# Mutations in a minibinder against Roseibium GpW

The target is the GpW protein from Roseibium.

Target sequence: MTVSTMIDIGGELVDLTKPCDMVLALKKQRLLVSLGKSVLIIRLGSEEVTYNRANLAKLDALIAEYQTGCDRASGNIKRGRARSIRWV

Starting binder sequence: PVEAVRALLRKYSRGSPRARLVARFLAQFFDLKMEQIAARASPGERRREMEEAAERFLRIAERIFREVEHQ

In silico complex, binder last:
């Protein structure tokens, strides 16, 4: 028996507990859906749901939530880089 | 089984930041699944399909949150 947090986002397996990976995958699919080329199918085990142009606002809301999570995770991984951004 | 899903999602929506994020994803997933069934299933099959999908989803969600707690 396998415990998994991996989900299928448009054919790409992504760990739903990794917010930056989720953001990247979701934004890629959001673009394809907005162009009308396809629908996005997200599969979770035996279950699947579909995003299309009619419910893109829901996808955008999800991306925003995960973007916030990604920003938080970036702060959490800074222990090996105690310094802030040093770009001039 | 629908109520059980909602209770589970509500529980983790008050958890750690990671658990809350996962709970928001799973809540939208479940809402869309229920909407798909409501739009596609005949009136005579809609309730049964929703309950069966909720049972399958509940098992999946419980496994996911168990893993989230161990991270």
């Amino acid at each position: 028996m396998t415990v998994s947090t991996m989900i299928d986002i448009g054919g790409e397996l992504v760990d739903l507990t990794k917010p930056c990976d989720m953001v990247l995958a979701l934004k890629k699919q959001r673009l394809l859906v907005s162009l009308g080329k396809s629908v996005l199918i997200i599969r979770l085990g035996s279950e699947e749901v579909t995003y299309n142009r009619a419910n893109l606002a829901k996808l955008d809301a999800l991306i925003a939530e995960y973007q916030t999570g990604c920003d938080r995770a970036s702060g959490n991984i800074k222990r090996g880089r105690a310094r802030s951004i040093r770009w001039v | 089984p629908v109520e059980a899903v909602r209770a589970l999602l509500r529980k983790y929506s008050r958890g750690s930041p990671r658990a809350r994020l996962v709970a928001r994803f799973l809540a939208q997933f479940f809402d869309l699944k229920m909407e798909q069934i409501a739009a596609r299933a005949s009136p005579g099959e809609r309730r049964r399909e929703m309950e069966e999908a909720a049972e399958r989803f509940l098992r999946i969600a419980e496994r996911i949150f168990r893993e989230v707690e161990h991270q």

All structures and binding effects described here are predicted by computation, and none has been measured.

## Binder helix 2 and the C-terminal end

Step 1 introduces L21S and L26T into the starting binder, the initial reference, and the modelled interaction gets weaker. On helix 2, L21 lies against target P19, E65 and Y66. Serine adds a hydrogen bond to E65 but no longer reaches P19, while T26 gives up a faint contact with target L44. Lost nonpolar surface may outweigh the new bond, and the pair is discarded.

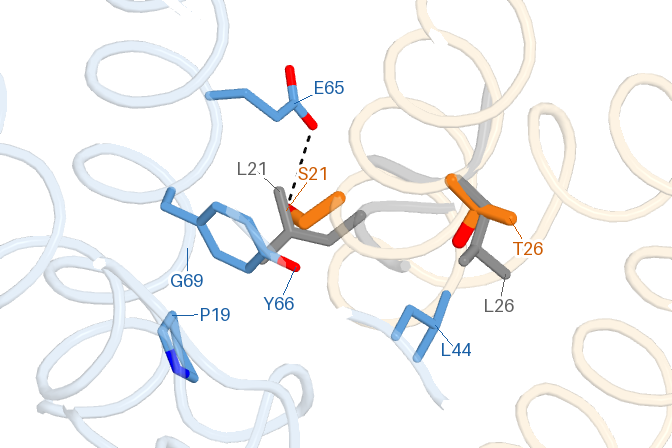
L21S and L26T near target P19, L44, E65 and Y66, with old side chains in gray, new ones in orange and target residues in blue. These views use one predicted model apiece and draw its polar contacts as dashes; some don't hold up in repeat predictions, and the text doesn't count them.

Step 2 combines E55R and E67A on binder helix 3, and the ranking is about level, so the reference stands. Position 55 makes no lasting contact with the target with either charge. E67 rests against target T5, whereas alanine only grazes S4 and T5.

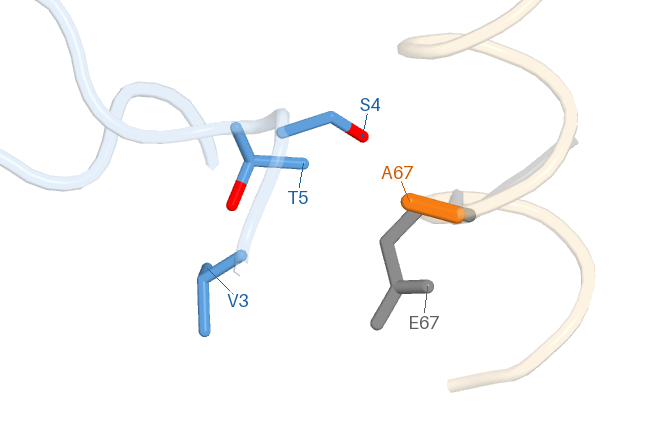
E67A beside target V3, S4 and T5.

Step 3 tries L21F with L26Y, for a large predicted loss. F21 keeps target P19 and Y66 and trades E65 for G69, while Y26 settles against target L44. Binder F57 and I60 lose L44, and binder F25 loses Y66. The added rings may displace existing packing, although their separate effects are unknown.

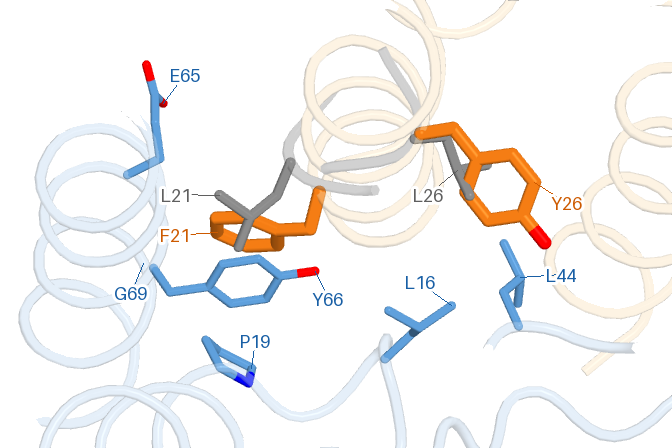
L21F and L26Y among target P19, L44, Y66 and G69.

With R18W and Q71L, step 4 ranks lower than the reference. Tryptophan extends the contact at position 18 from target T17 to P19 and A73. Leucine stays against T17 but cannot form the glutamine's hydrogen bond. Binder F25 also parts from target L16, and binder F57 from target L44, so the wider coverage apparently fails to repay these losses.

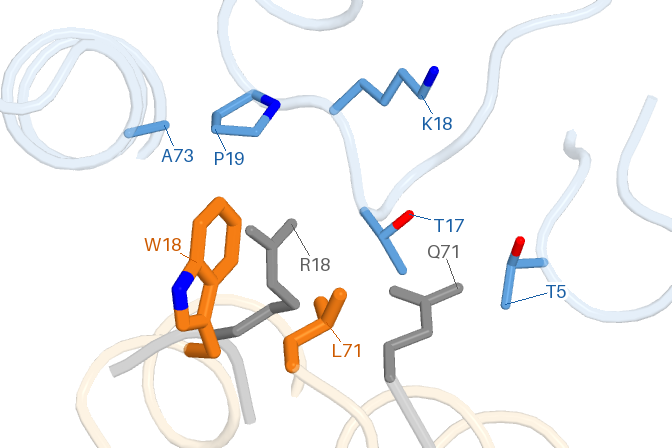
R18W and Q71L near target T17, P19 and A73.

Step 5 makes R24K and Q36V, leaving predicted affinity essentially unchanged and the reference in place. Lysine preserves the positive charge and the salt bridge to target E65. Valine drops the glutamine's hydrogen bonds to the backbone of target E48 and T50, which suggests that they are dispensable here, unless the two mutations offset each other.

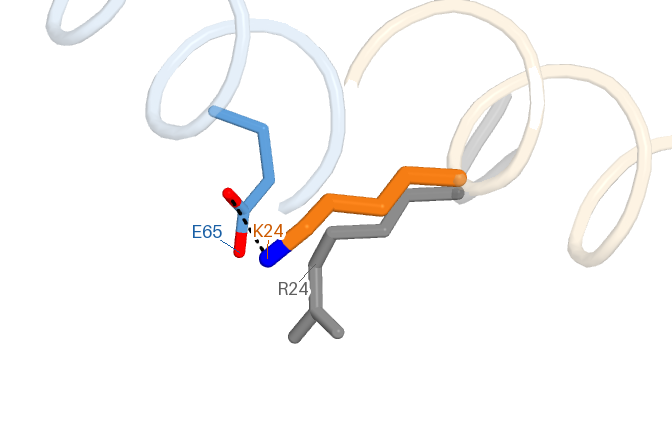
R24K opposite target E65.

In step 6, V22K and L32Y come out far behind in the prediction. K22 reaches target T17 but puts a charge beside the nonpolar L16. Y32 keeps the leucine's contacts with target V49, Y51 and K58 and adds hydrogen bonds to N55 and the T50 backbone. However, binder Q28 loses its bond and packing with Y51. Either the charge or crowding by tyrosine could be responsible.

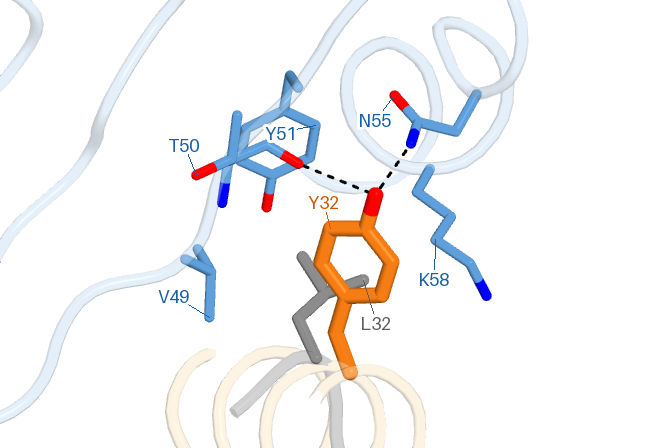
L32Y with target V49, T50, Y51, N55 and K58.

Step 7 tests E67A alone, and the prediction holds about steady. Alanine retains only a trace of the glutamate's contact with target T5, so that contact appears to contribute little. The starting design remains the reference.

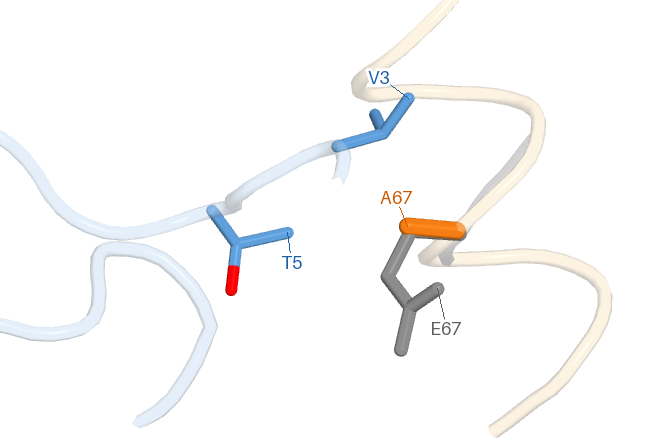
E67A next to target V3 and T5.

## The target strands around E47 and neighbouring contacts

Step 8 makes K33H, and predicted affinity rises. Lysine forms a salt bridge with target E47 and touches V49. Histidine lies against both, with hydrogen bonds to E47 and the backbone of target E48. A compact polar group may suit this strand better than a long, flexible charged one. The H33 design becomes the reference.

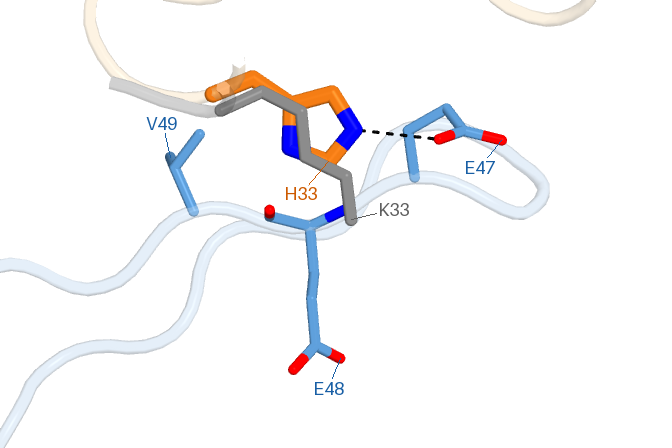
K33H facing target E47, E48 and V49.

Step 9 applies H33N and F57M, and the modelled interaction gets stronger. Asparagine keeps the hydrogen bonds to target E47 and E48 without the ring's packing, consistent with polar bonding being what matters at position 33. On helix 3, F57 touches target L44, whereas M57 touches E47. Neither mutation can be credited alone, and both are carried forward.

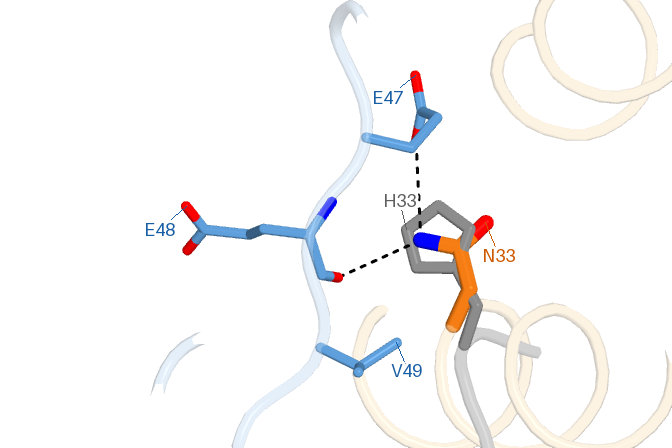
H33N alongside target E47, E48 and V49.

R63Q, in step 10, ranks about even with this reference and is not retained. Both side chains merely brush target S4, so the charge seems to matter little. A new contact between binder I64 and target T5 brings no evident benefit.

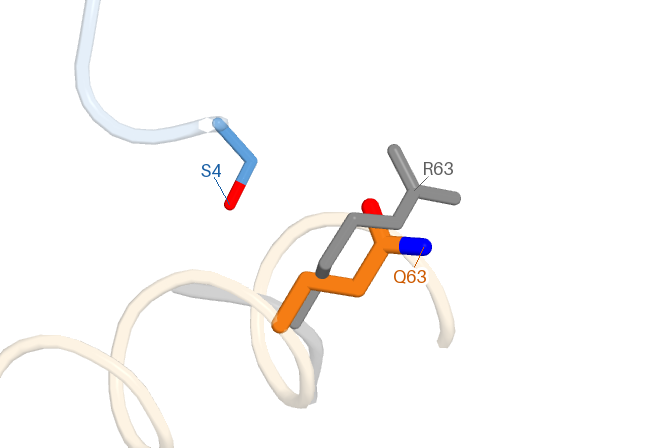
R63Q near target S4.

Step 11 introduces A53H and gives a predicted loss. Alanine scarcely reaches target E47, while histidine presses against it and forms a hydrogen bond. Binder N33 then loses its own bond to E47, and binder M57 its contact. The histidine probably competes for a glutamate that is already well engaged.

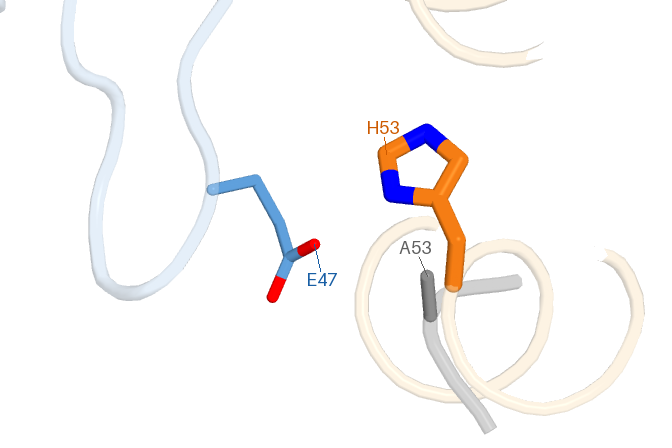
A53H beside target E47.

Step 12 pairs L21F with F29Y, and predicted affinity falls sharply. F21 touches the same target residues as leucine. Y29 retains most of the phenylalanine's packing and adds hydrogen bonds to the backbone of target I42, L44 and E47, but binder F25 loses target L16 and M22. Burying a hydroxyl may be costly, or the bulk at 21 may disturb the fit. L21F also appears in step 3, but neither step isolates it.

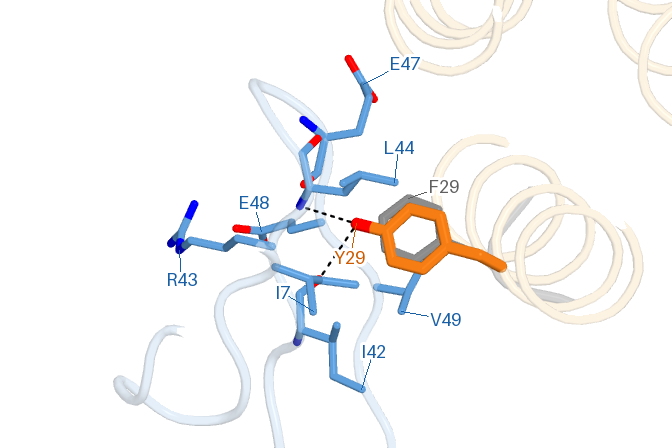
F29Y surrounded by target I42, L44, E47 and V49.

In step 13, N33Y and R56H rank far lower than the reference. Y33 still bonds to target E47 and gains packing there and on V49, but loses the bond to the E48 backbone. H56 replaces the arginine's salt bridge to E47 with a hydrogen bond, and binder M57 loses E47. Weaker charge pairing and an oversized residue at 33 are both plausible causes.

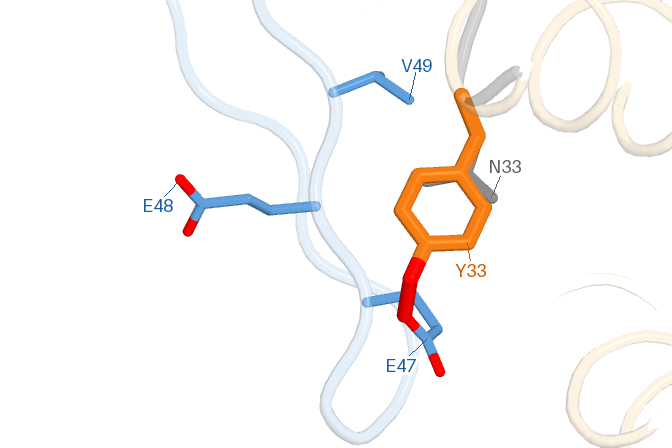
N33Y against target E47, E48 and V49.

## The target helices and the adjoining surface

Step 14 makes R24K and F25L, and comes out ahead in the prediction. K24 touches target E65 without the arginine's salt bridge. L25 keeps target I7, L16, L62 and Y66 but not M22. Elsewhere, binder F29 gains target R43, and binder Q71 bonds to target T17. A smaller hydrophobic residue may let the helix seat better. The level result with R24K in step 5 hints at F25L as the cause without establishing it. Both mutations enter the reference.

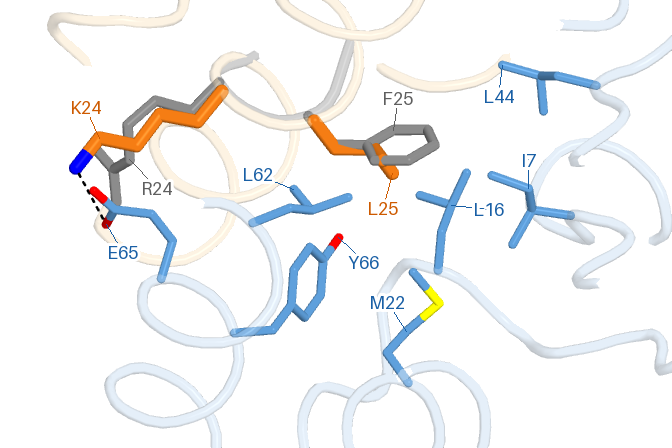
F25L and R24K among target I7, L16, M22, L62, E65 and Y66.

Step 15 tests Q28L, and the modelled interaction gets much weaker. Glutamine lies against target Y51 and K58, hydrogen bonding to the tyrosine and to the lysine's backbone. Leucine can form neither bond and contacts target L62 instead, while binder F29 and Q71 lose the contacts gained in step 14. This single mutation suggests that the amide helps hold helix 2 in position.

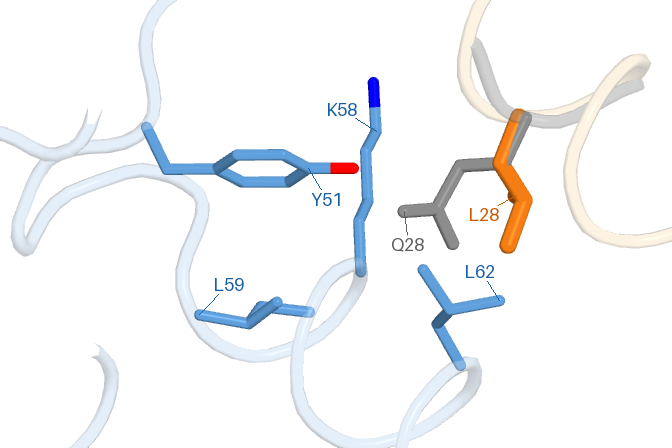
Q28L near target Y51, K58 and L62.

With K24Y, step 16 shows no clear predicted change, and K24 stays. Tyrosine keeps the contact with target E65 and adds L62. A positive charge at binder position 24 therefore seems unnecessary, despite the nearby glutamate.

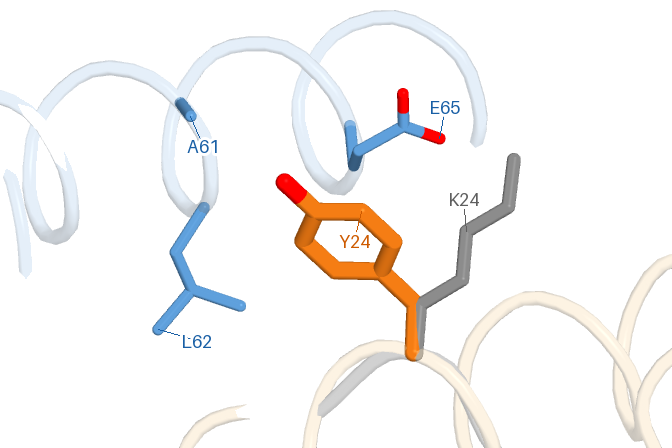
K24Y beside target A61, L62 and E65.

Step 17 introduces A53R, and the predicted loss is large. Arginine turns a marginal contact with target E47 into a salt bridge, but binder N33 loses its bond to E47 and binder Q36 separates from target T50. As with histidine in step 11, a larger residue at 53 appears to gain its contact at its neighbours' expense.

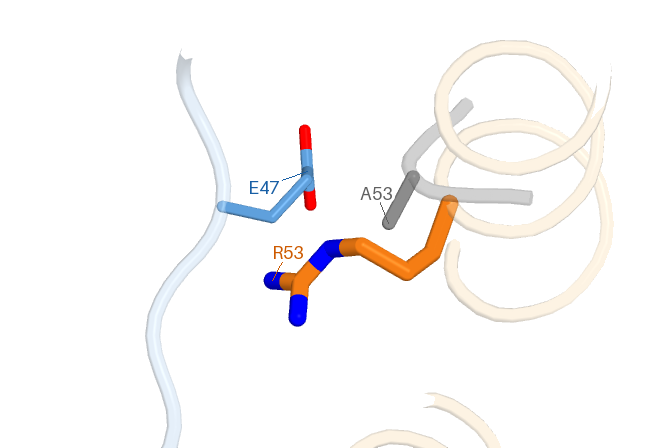
A53R opposite target E47.

Step 18 combines R18E and F29N, which come out far behind in the prediction. E18 gives up only a glancing contact with target T17. F29 spans target I42, R43, L44, E47, E48 and V49, of which asparagine keeps only V49. Removing the ring from this broad surface is the likelier cause, although the charge reversal is not tested separately.

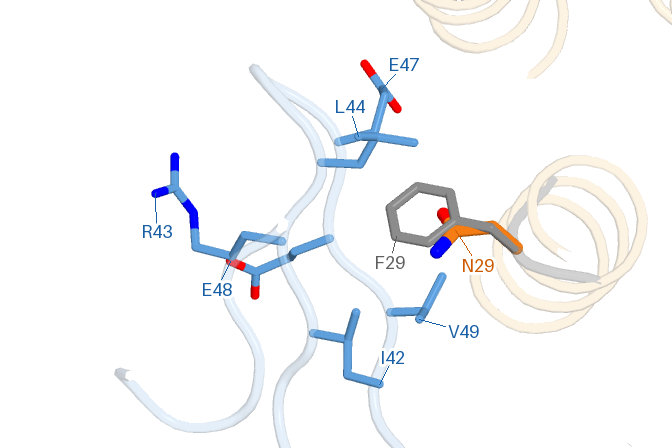
F29N with target I42, R43, L44, E47, E48 and V49.

Step 19 makes R18M and ranks about the same as the reference, which is kept. Methionine rests on target T17 and P19, where arginine only skims T17. As in step 4, extra contact in this area yields no predicted gain.

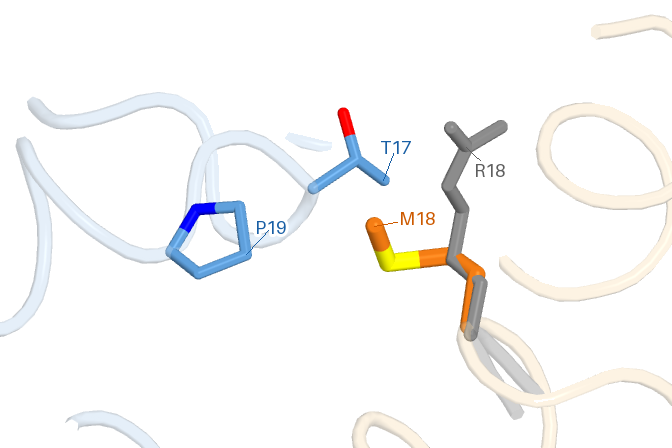
R18M next to target T17 and P19.

## The interface as a whole

The best design is that of step 14, which carries R24K, F25L, K33N and F57M relative to the start. It ranks far higher than the starting binder, and its interface is predicted with confidence.

Final binder sequence: PVEAVRALLRKYSRGSPRARLVAKLLAQFFDLNMEQIAARASPGERRREMEEAAERMLRIAERIFREVEHQ

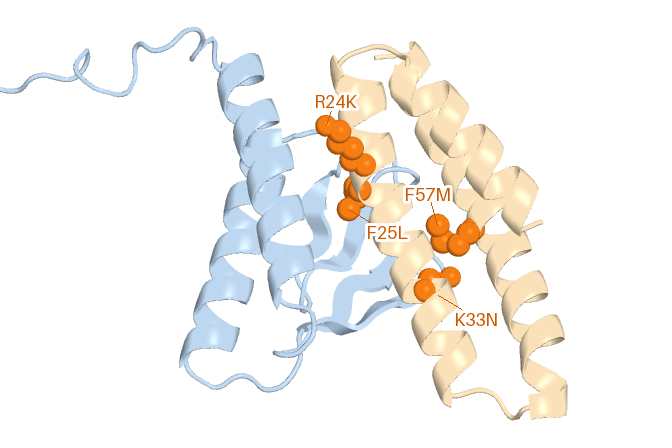
The final complex, with the target in pale blue, the binder in pale orange and side chains that differ from the start as orange spheres.

The predictions favor a binder whose helix 2 presents closely fitted hydrophobic side chains. These are leucine at 21 against target P19 and Y66, leucine at 25 against target I7, L16, L62 and Y66, and phenylalanine at 29 across the target strands around I42 and V49. Binder V22, L32, I60 and I64 extend this surface. The evidence for these preferences comes from paired mutations, and the isoleucines are untested.

They also favor well-placed polar groups: glutamine at 28 for target Y51 and the K58 backbone, and a compact hydrogen-bonding residue, asparagine or histidine, at 33 for target E47. Binder R56 and M57 complete the contacts with that glutamate, with a small alanine at 53. Binder positions 18, 24, 36, 55, 63 and 67 each tolerate at least one substitution with little predicted effect.

The predictions disfavor leucine in place of the amide at 28 and large residues at 53. In combination with other mutations, they also disfavor serine or phenylalanine at 21, lysine at 22, asparagine at 29, and tyrosine at 26, 29, 32 or 33. On this target, a new hydrogen bond or salt bridge tends to accompany a predicted loss when neighbouring residues give up their own contacts.